User: The target is an RNA polymerase sigma factor from Eubacteriales.

Target sequence: MLVLYMSFIDDEIHRRLFEEIYITYRKQMFLVARAVLSNDSDAEDAVHDVFLKIAKSQMQKIGSIQEAADVRSYLLKATKHQAIDHLRKQQRQRTVMNAEREDALKSIVELSDDQIVDMISNGMAYDRILQVIASLDDIYRDALYAHFVLELSIPETASLLNCKTATAKQRLVRGKKLLQKQLLEEEKI

Starting binder: MTLREQLGDLARRRGPRLRSPEEAEAALAELPPESRDLVRPVRDRNGYSLLEAFNAIFAFFHGYPPR

Folding the sequences together gives this model.
């Protein structure tokens, strides 16, 4: 695939930049697409479409970006948008079957600690949940990761966060609500 | 130094990933007792090797998912 993409790039400097981007970000882009799309094949297709678009038409734009963090942000945002586009096409093709799923997703259910642990333990949902947690504001992201991913107790979480136990509890309560809200939005989009 | 600062400093110096069990043992030996006391629960409660436990902790500081 890399050789195919680079075949669209005439400039040697841009080919070297594309190769560096591909090697550096391909796996992260897959994880972002996989958080939106429910299987590996669809996520690979979304990442492929992003790299193809970049190789065909976007190397000058990417080459003008000065900071590596801005290049990363551009690539991950483009990947998320491409994956959402794939999901929307799938939903339009499955109108009747999606009605029952859409009604279930509209249910307001507060996630319990056991449900969050079960979702993390389920290999299919694991990367998706981590990506959603990573997208939250730092104080909620850190609390959720420490408690549910590292499996630290609430006092141990508070120690890692350098905050009081009551503060860690408060961040976990609000962070769980934000996680649930975002998971419902990711499923809808 | 706080526990966050001790682990964060280690993650910055040795991260984003450790590559071998030997590197994980060396990293453990660098930590003060209170930080070592946090690494053990992460390892034991998740069924991780020491290497996997450090890489999960390092992901906390580097903003990447584990694995």
């Amino acid at each position: 695939m890399l050789v195919l993409y680079m075949s669209f790039i005439d400039d040697e400097i841009h080919r070297r930049l594309f190769e560096e981007i591909y090697i550096t970000y391909r796996k992260q882009m897959f994880l972002v697409a996989r958080a939106v799309l429910s299987n590996d094949s669809d996520a690979e297709d979304a990442v492929h479409d992003v790299f193809l678009k970049i190789a065909k038409s976007q190397m000058q734009k990417i080459g003008s970006i000065q900071e590596a963090a801005d290049v990363r942000s551009y690539l991950l945002k483009a990947t998320k948008h491409q994956a959402i586009d794939h999901l929307r096409k799938q939903q339009r093709q499955r109108t009747v079957m999606n009605a029952e799923r859409e009604d279930a997703l509209k249910s307001i259910v507060e996630l319990s600690d056991d449900q969050i642990v079960d979702m993390i333990s389920n290999g299919m949902a694991y990367d998706r949940i981590l990506q959603v947690i990573a997208s939250l504001d730092d104080i909620y992201r850190d609390a959720l990761y420490a408690h549910f991913v590292l499996e630290l107790s609430i006092p141990e979480t508070a120690s890692l966060l350098n905050c009081k136990t009551a503060t860690a509890k408060q961040r976990l309560v609000r962070g769980k609500k934000l996680l649930q809200k975002q998971l419902l939005e990711e499923e809808k989009i | 130094m706080t526990l966050r600062e001790q682990l964060g400093d280690l993650a910055r110096r040795r991260g984003p990933r450790l590559r071998s069990p030997e590197e994980a043992e060396a990293a453990l030996a660098e930590l003060p007792p209170e930080s070592r006391d946090l690494v053990r629960p992460v390892r034991d409660r998740n069924g991780y090797s020491l290497l996997e436990a450090f890489n999960a902790i390092f992901a906390f500081f580097h903003g990447y998912p584990p694995r």

All structures and outcomes here are predictions, with no binding measured. What happens with L3I and Y64F in the binder?

Model: This variant comes out ahead in the prediction and becomes the best design so far. The binder's loop residue Tyr64 has no consistent contact, whereas Phe64 nestles against the target's Ile133, Ala134, Arg141 and Tyr145; shedding the hydroxyl may suit this partly nonpolar patch. In helix 1, Ile3 loses Leu3's contact with target Leu160 and only grazes Ser159. Binder Arg4 trades its salt bridge with target Asp142 for contacts with Leu160 and Asn162. Neither substitution can be credited alone.

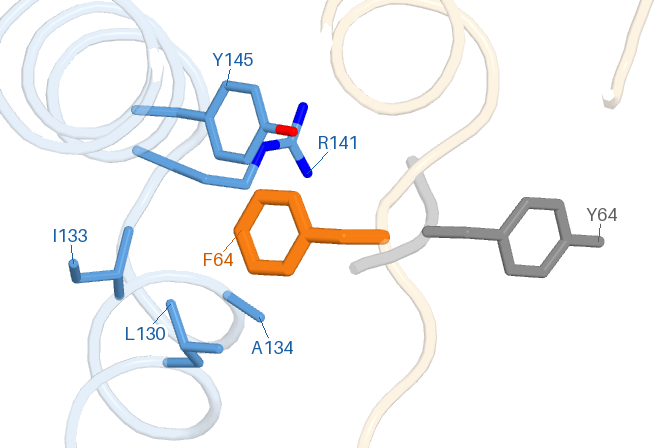
Y64F beside target Ile133, Ala134, Arg141 and Tyr145, with the old side chain gray, the new one orange and target residues blue. Here and below, any dashes link polar atoms that lie close in one sampled model; the description keeps to bonds found in a majority of the models.

User: What about L7I with D44H?

Model: It comes out behind the best design so far. Binder Leu7's faint contact with target Leu160 disappears, and position 44 in helix 3 makes no lasting contact either way. The contacts explain little here.

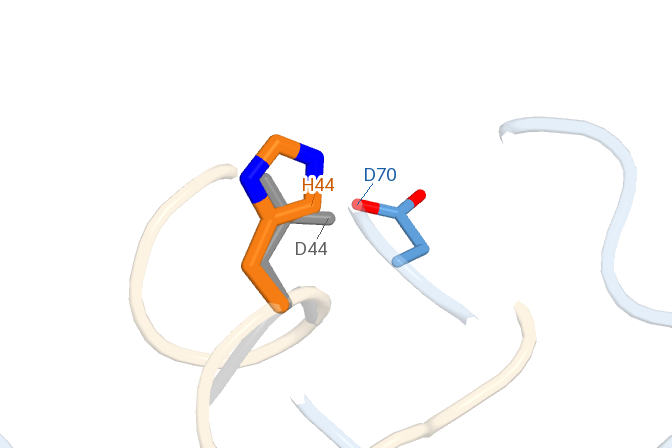
D44H with target Asp70.

User: And R4I with F60W?

Model: The prediction puts it far behind, with no reliable binding arrangement. Binder Arg4 normally hydrogen-bonds to the backbone of target Leu160, which an isoleucine side chain cannot do. Phe60, in helix 4, sits among target Asp142, Tyr145, Leu160 and Leu161, where tryptophan may be too bulky.

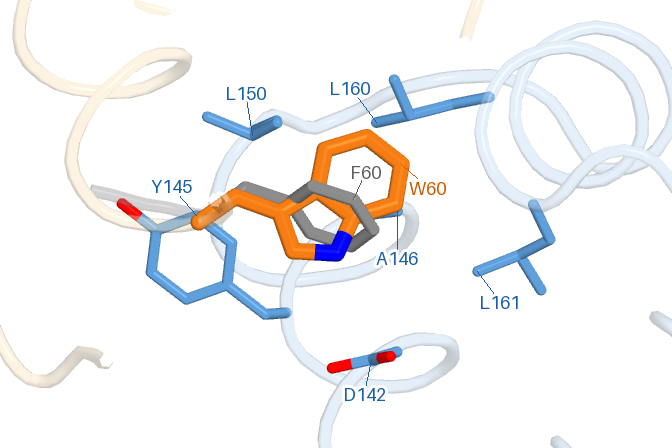
F60W overlaid on the earlier pose, near target Asp142, Tyr145, Leu160 and Leu161.

User: How do R45K and F64G fare?

Model: They come out far behind, and the binder has no dependable placement. Its Arg45, in helix 3, hydrogen-bonds to the target's Glu151 backbone and forms a salt bridge with Glu156. Lysine keeps the charge but may not span both, while glycine removes the Phe64 ring entirely.

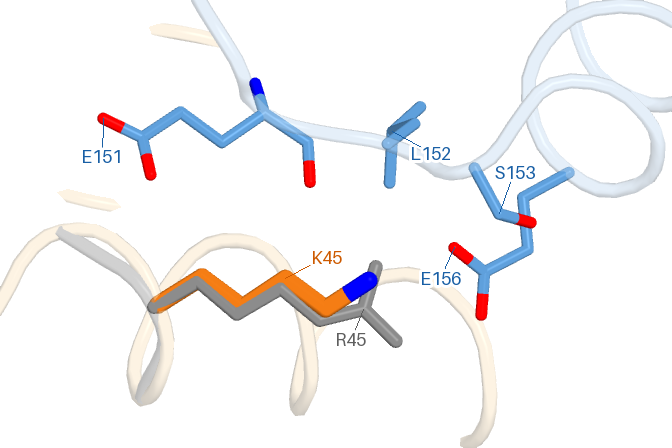
R45K overlaid on the earlier pose, near target Glu151 and Glu156.

User: What about R4P and R45G?

Model: This variant lands far behind, without a trustworthy predicted complex. It removes the binder arginines that reach target Leu160 and Asn162, and Glu151 and Glu156. Proline and glycine could also unsettle their helices.

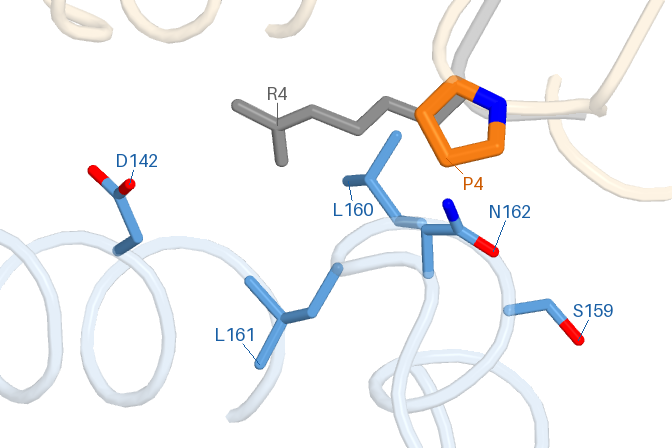
R4P overlaid on the earlier pose, near target Leu160 and Asn162.

User: And D44E with N46H?

Model: The pair comes out behind. Binder Glu44, like Asp44, has no regular partner on the target. In helix 3, Asn46 hydrogen-bonds to the target's Leu150 backbone and, through its own backbone, to Arg26. His46 instead bonds to Glu151 and the Val149 backbone. The original geometry may fit better, though Glu44 could also contribute.

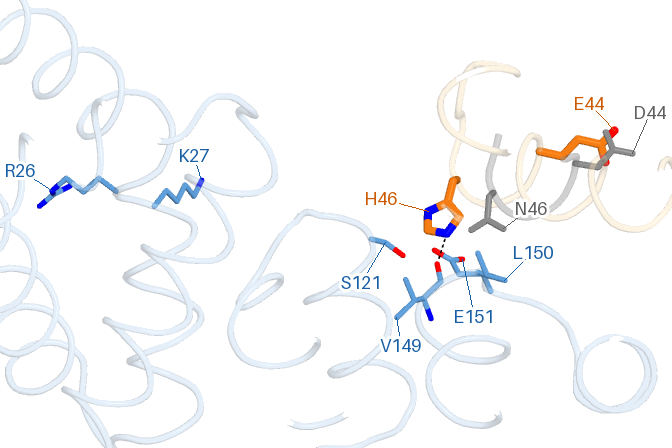
N46H and D44E with target Arg26, Val149, Leu150 and Glu151.

User: What do A56W and F61Y do?

Model: They come out far behind, leaving the binder's position uncertain. In its helix 4, Ala56 lies close enough for a backbone hydrogen bond to target Tyr145, so tryptophan may crowd the site. Tyr61 adds a polar hydroxyl to a ring that rests against target Leu160.

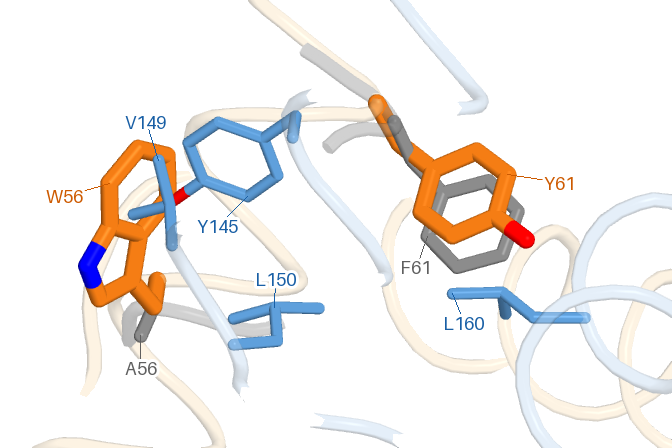
A56W and F61Y overlaid on the earlier pose, near target Tyr145 and Leu160.

User: How about R4A with F64R?

Model: Far behind in the prediction, with no convincing complex. Alanine lacks binder Arg4's reach toward target Leu160 and Asn162. Arg64 would replace a nonpolar ring with a positive charge near target Arg141, possibly causing repulsion.

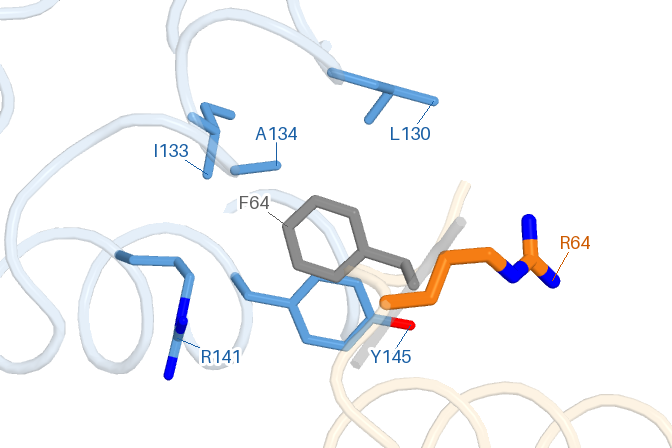
F64R overlaid on the earlier pose, near target Ile133, Ala134, Arg141 and Tyr145.

User: And L7V with L38M?

Model: This one comes out far behind. Binder Val7 loses the light touch on target Leu160. In helix 3, Met38 keeps Leu38's contact with target Leu152 but not Glu156. These small losses hardly explain so large a setback.

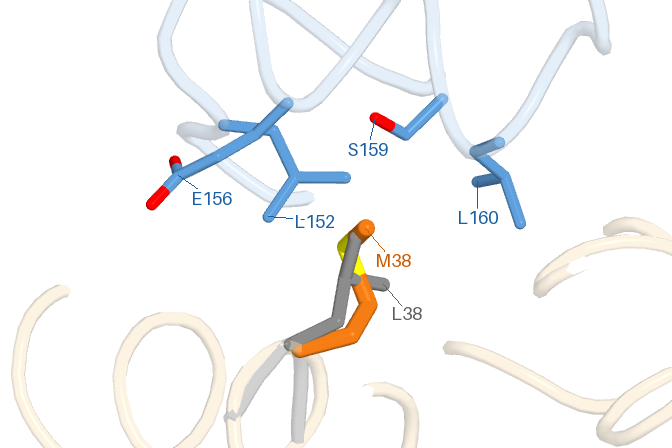
L38M near target Leu152, Glu156 and Leu160.

User: What does F60H do alone?

Model: It puts the design far behind, and no credible docking emerges. Histidine keeps a ring at binder position 60 but makes it polar, which probably suits the target's Tyr145, Leu160 and Leu161 poorly.

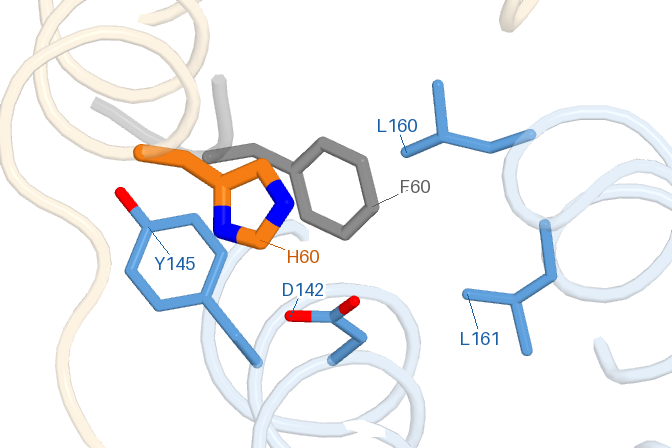
F60H overlaid on the earlier pose, near target Asp142, Tyr145, Leu160 and Leu161.

User: And F60L alone?

Model: It comes out ahead, making this the best design so far. Binder Leu60 retains contact with target Asp142, Tyr145 and Leu160 but gives up Leu161. The binder shifts, and its Arg4 picks up Leu161 while losing the hydrogen bond to Leu160. The site apparently needs nonpolar character more than a ring, and a smaller side chain may settle in more easily.

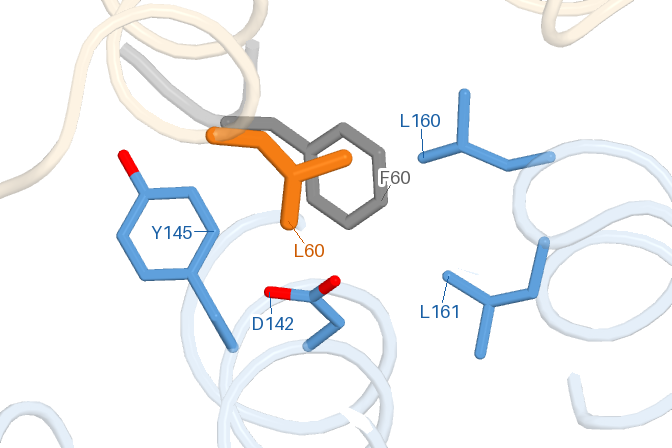
F60L among target Asp142, Tyr145, Leu160 and Leu161.

User: What about P41Y with N46V?

Model: The prediction places it far behind. In binder helix 3, Tyr41 leans on target Leu152 and Glu156, which Pro41 only brushes. Val46 touches target Leu150 and Glu151 but cannot make Asn46's hydrogen bond. The binder moves, and its Thr2, Leu38 and Arg45 lose packing against target Asn162, Leu160 and Glu151, respectively. These losses may outweigh the gains.

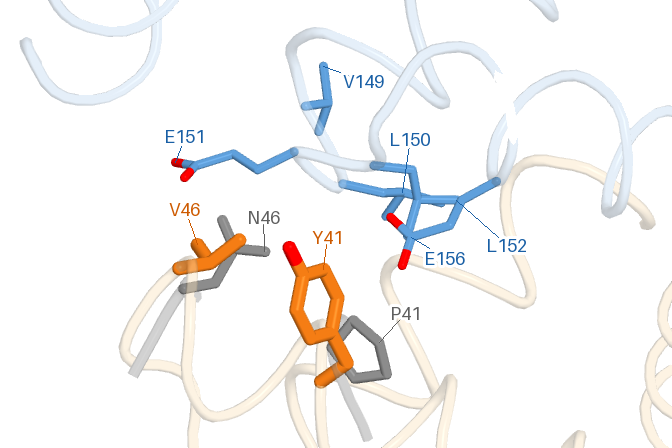
N46V and P41Y near target Leu150, Glu151, Leu152 and Glu156.

User: And L38A with A56V?

Model: They come out far behind, with the binding arrangement unresolved. Alanine shortens binder Leu38, probably removing its nonpolar contact with target Leu152 and Leu160. Valine adds a branch at position 56, close to target Tyr145, and is less favorable in a helix.

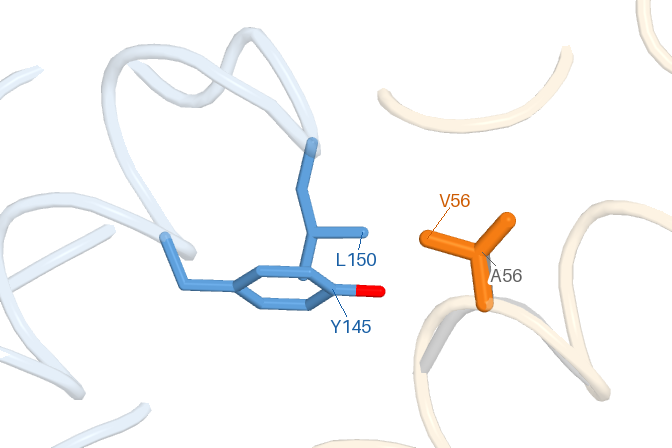
A56V overlaid on the earlier pose, near target Tyr145 and Leu150.

User: How does N46H fare alongside A56R?

Model: The variant comes out far behind. Binder His46 keeps the hydrogen bond to the target's Leu150 backbone and adds one to Val149. Arg56 retains the backbone bond to target Tyr145 and also reaches Tyr126. The binder shifts, perhaps to accommodate the larger side chains, but the contacts do not account for the result.

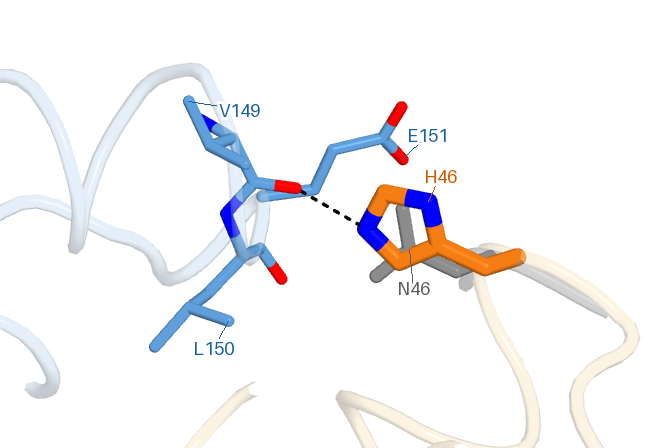
N46H near target Val149, Leu150 and Glu151.

User: What about P41I with L51E?

Model: This pair comes out ahead and is kept as the best design so far. Binder Ile41 rests against target Glu156, which Pro41 only skims, and replacing proline may steady helix 3. Position 51, in helix 4, has no persistent target contact before or after. As the binder shifts, its Pro66 meets target Tyr145 and its Phe61 leaves Leu160. Either substitution could be responsible.

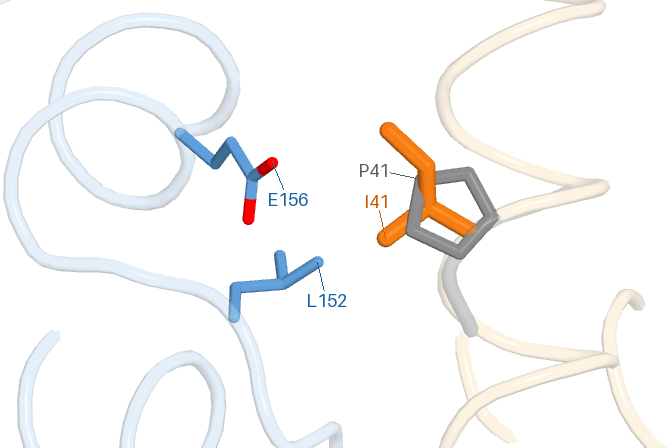
P41I near target Leu152 and Glu156.

User: And T2S with N46F?

Model: It comes out far behind, and the prediction cannot place the binder reliably. Serine drops a methyl group from binder Thr2, a loop residue touching target Asn162. Phe46 adds bulk and cannot reproduce Asn46's hydrogen bond to the target's Leu150 backbone.

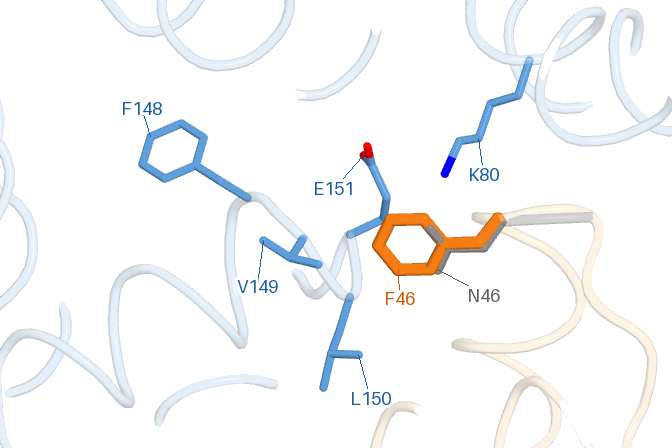
N46F overlaid on the earlier pose, near target Val149, Leu150 and Glu151.

User: Which design is best overall, and what does this target want?

Model: The best carries L3I, P41I, L51E, F60L and Y64F. It comes out far ahead of the start, with a confidently predicted interface.

Final binder: MTIREQLGDLARRRGPRLRSPEEAEAALAELPPESRDLVRIVRDRNGYSLEEAFNAIFALFHGFPPR

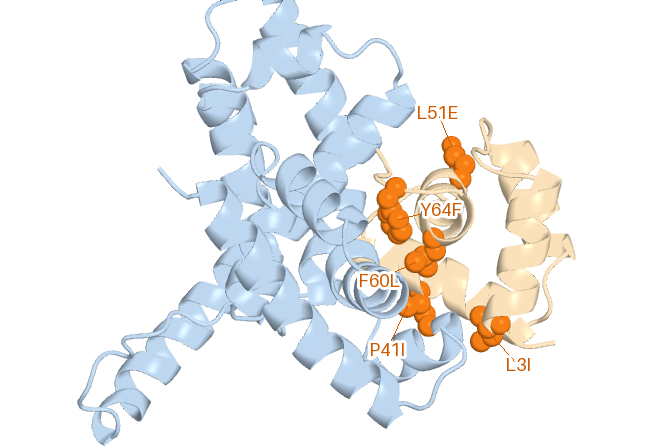
The final complex, with the target pale blue, the binder pale orange and side chains that differ from the start as orange spheres.

The predictions favor nonpolar binder side chains along the target's exposed hydrophobic surface: Leu38 and Val42 around Leu150, Leu152 and Leu160; Leu60 against Tyr145 and Leu160; and Phe64 by Ala134, Arg141 and Tyr145. Binder Ile41 adds contact with target Glu156, and Pro66 with Leu130 and Tyr145. A small binder Ala56 seems to suit the backbone hydrogen bond to target Tyr145.

They also favor keeping the binder's polar contacts: Arg45 with target Glu151 and Glu156, Asn46 with the Leu150 backbone, and Thr2 and Arg4 near Asn162. Binder Arg67 adds a salt bridge to target Asp127.

The clearest thing to avoid is histidine at binder position 60, where leucine is the preferred residue among those tried. Enlarging Ala56, shortening Leu7, putting glycine or arginine at 64, or replacing Arg4, Leu38, Arg45 or Asn46 also looks unfavorable in the predictions, though that evidence comes only from paired substitutions.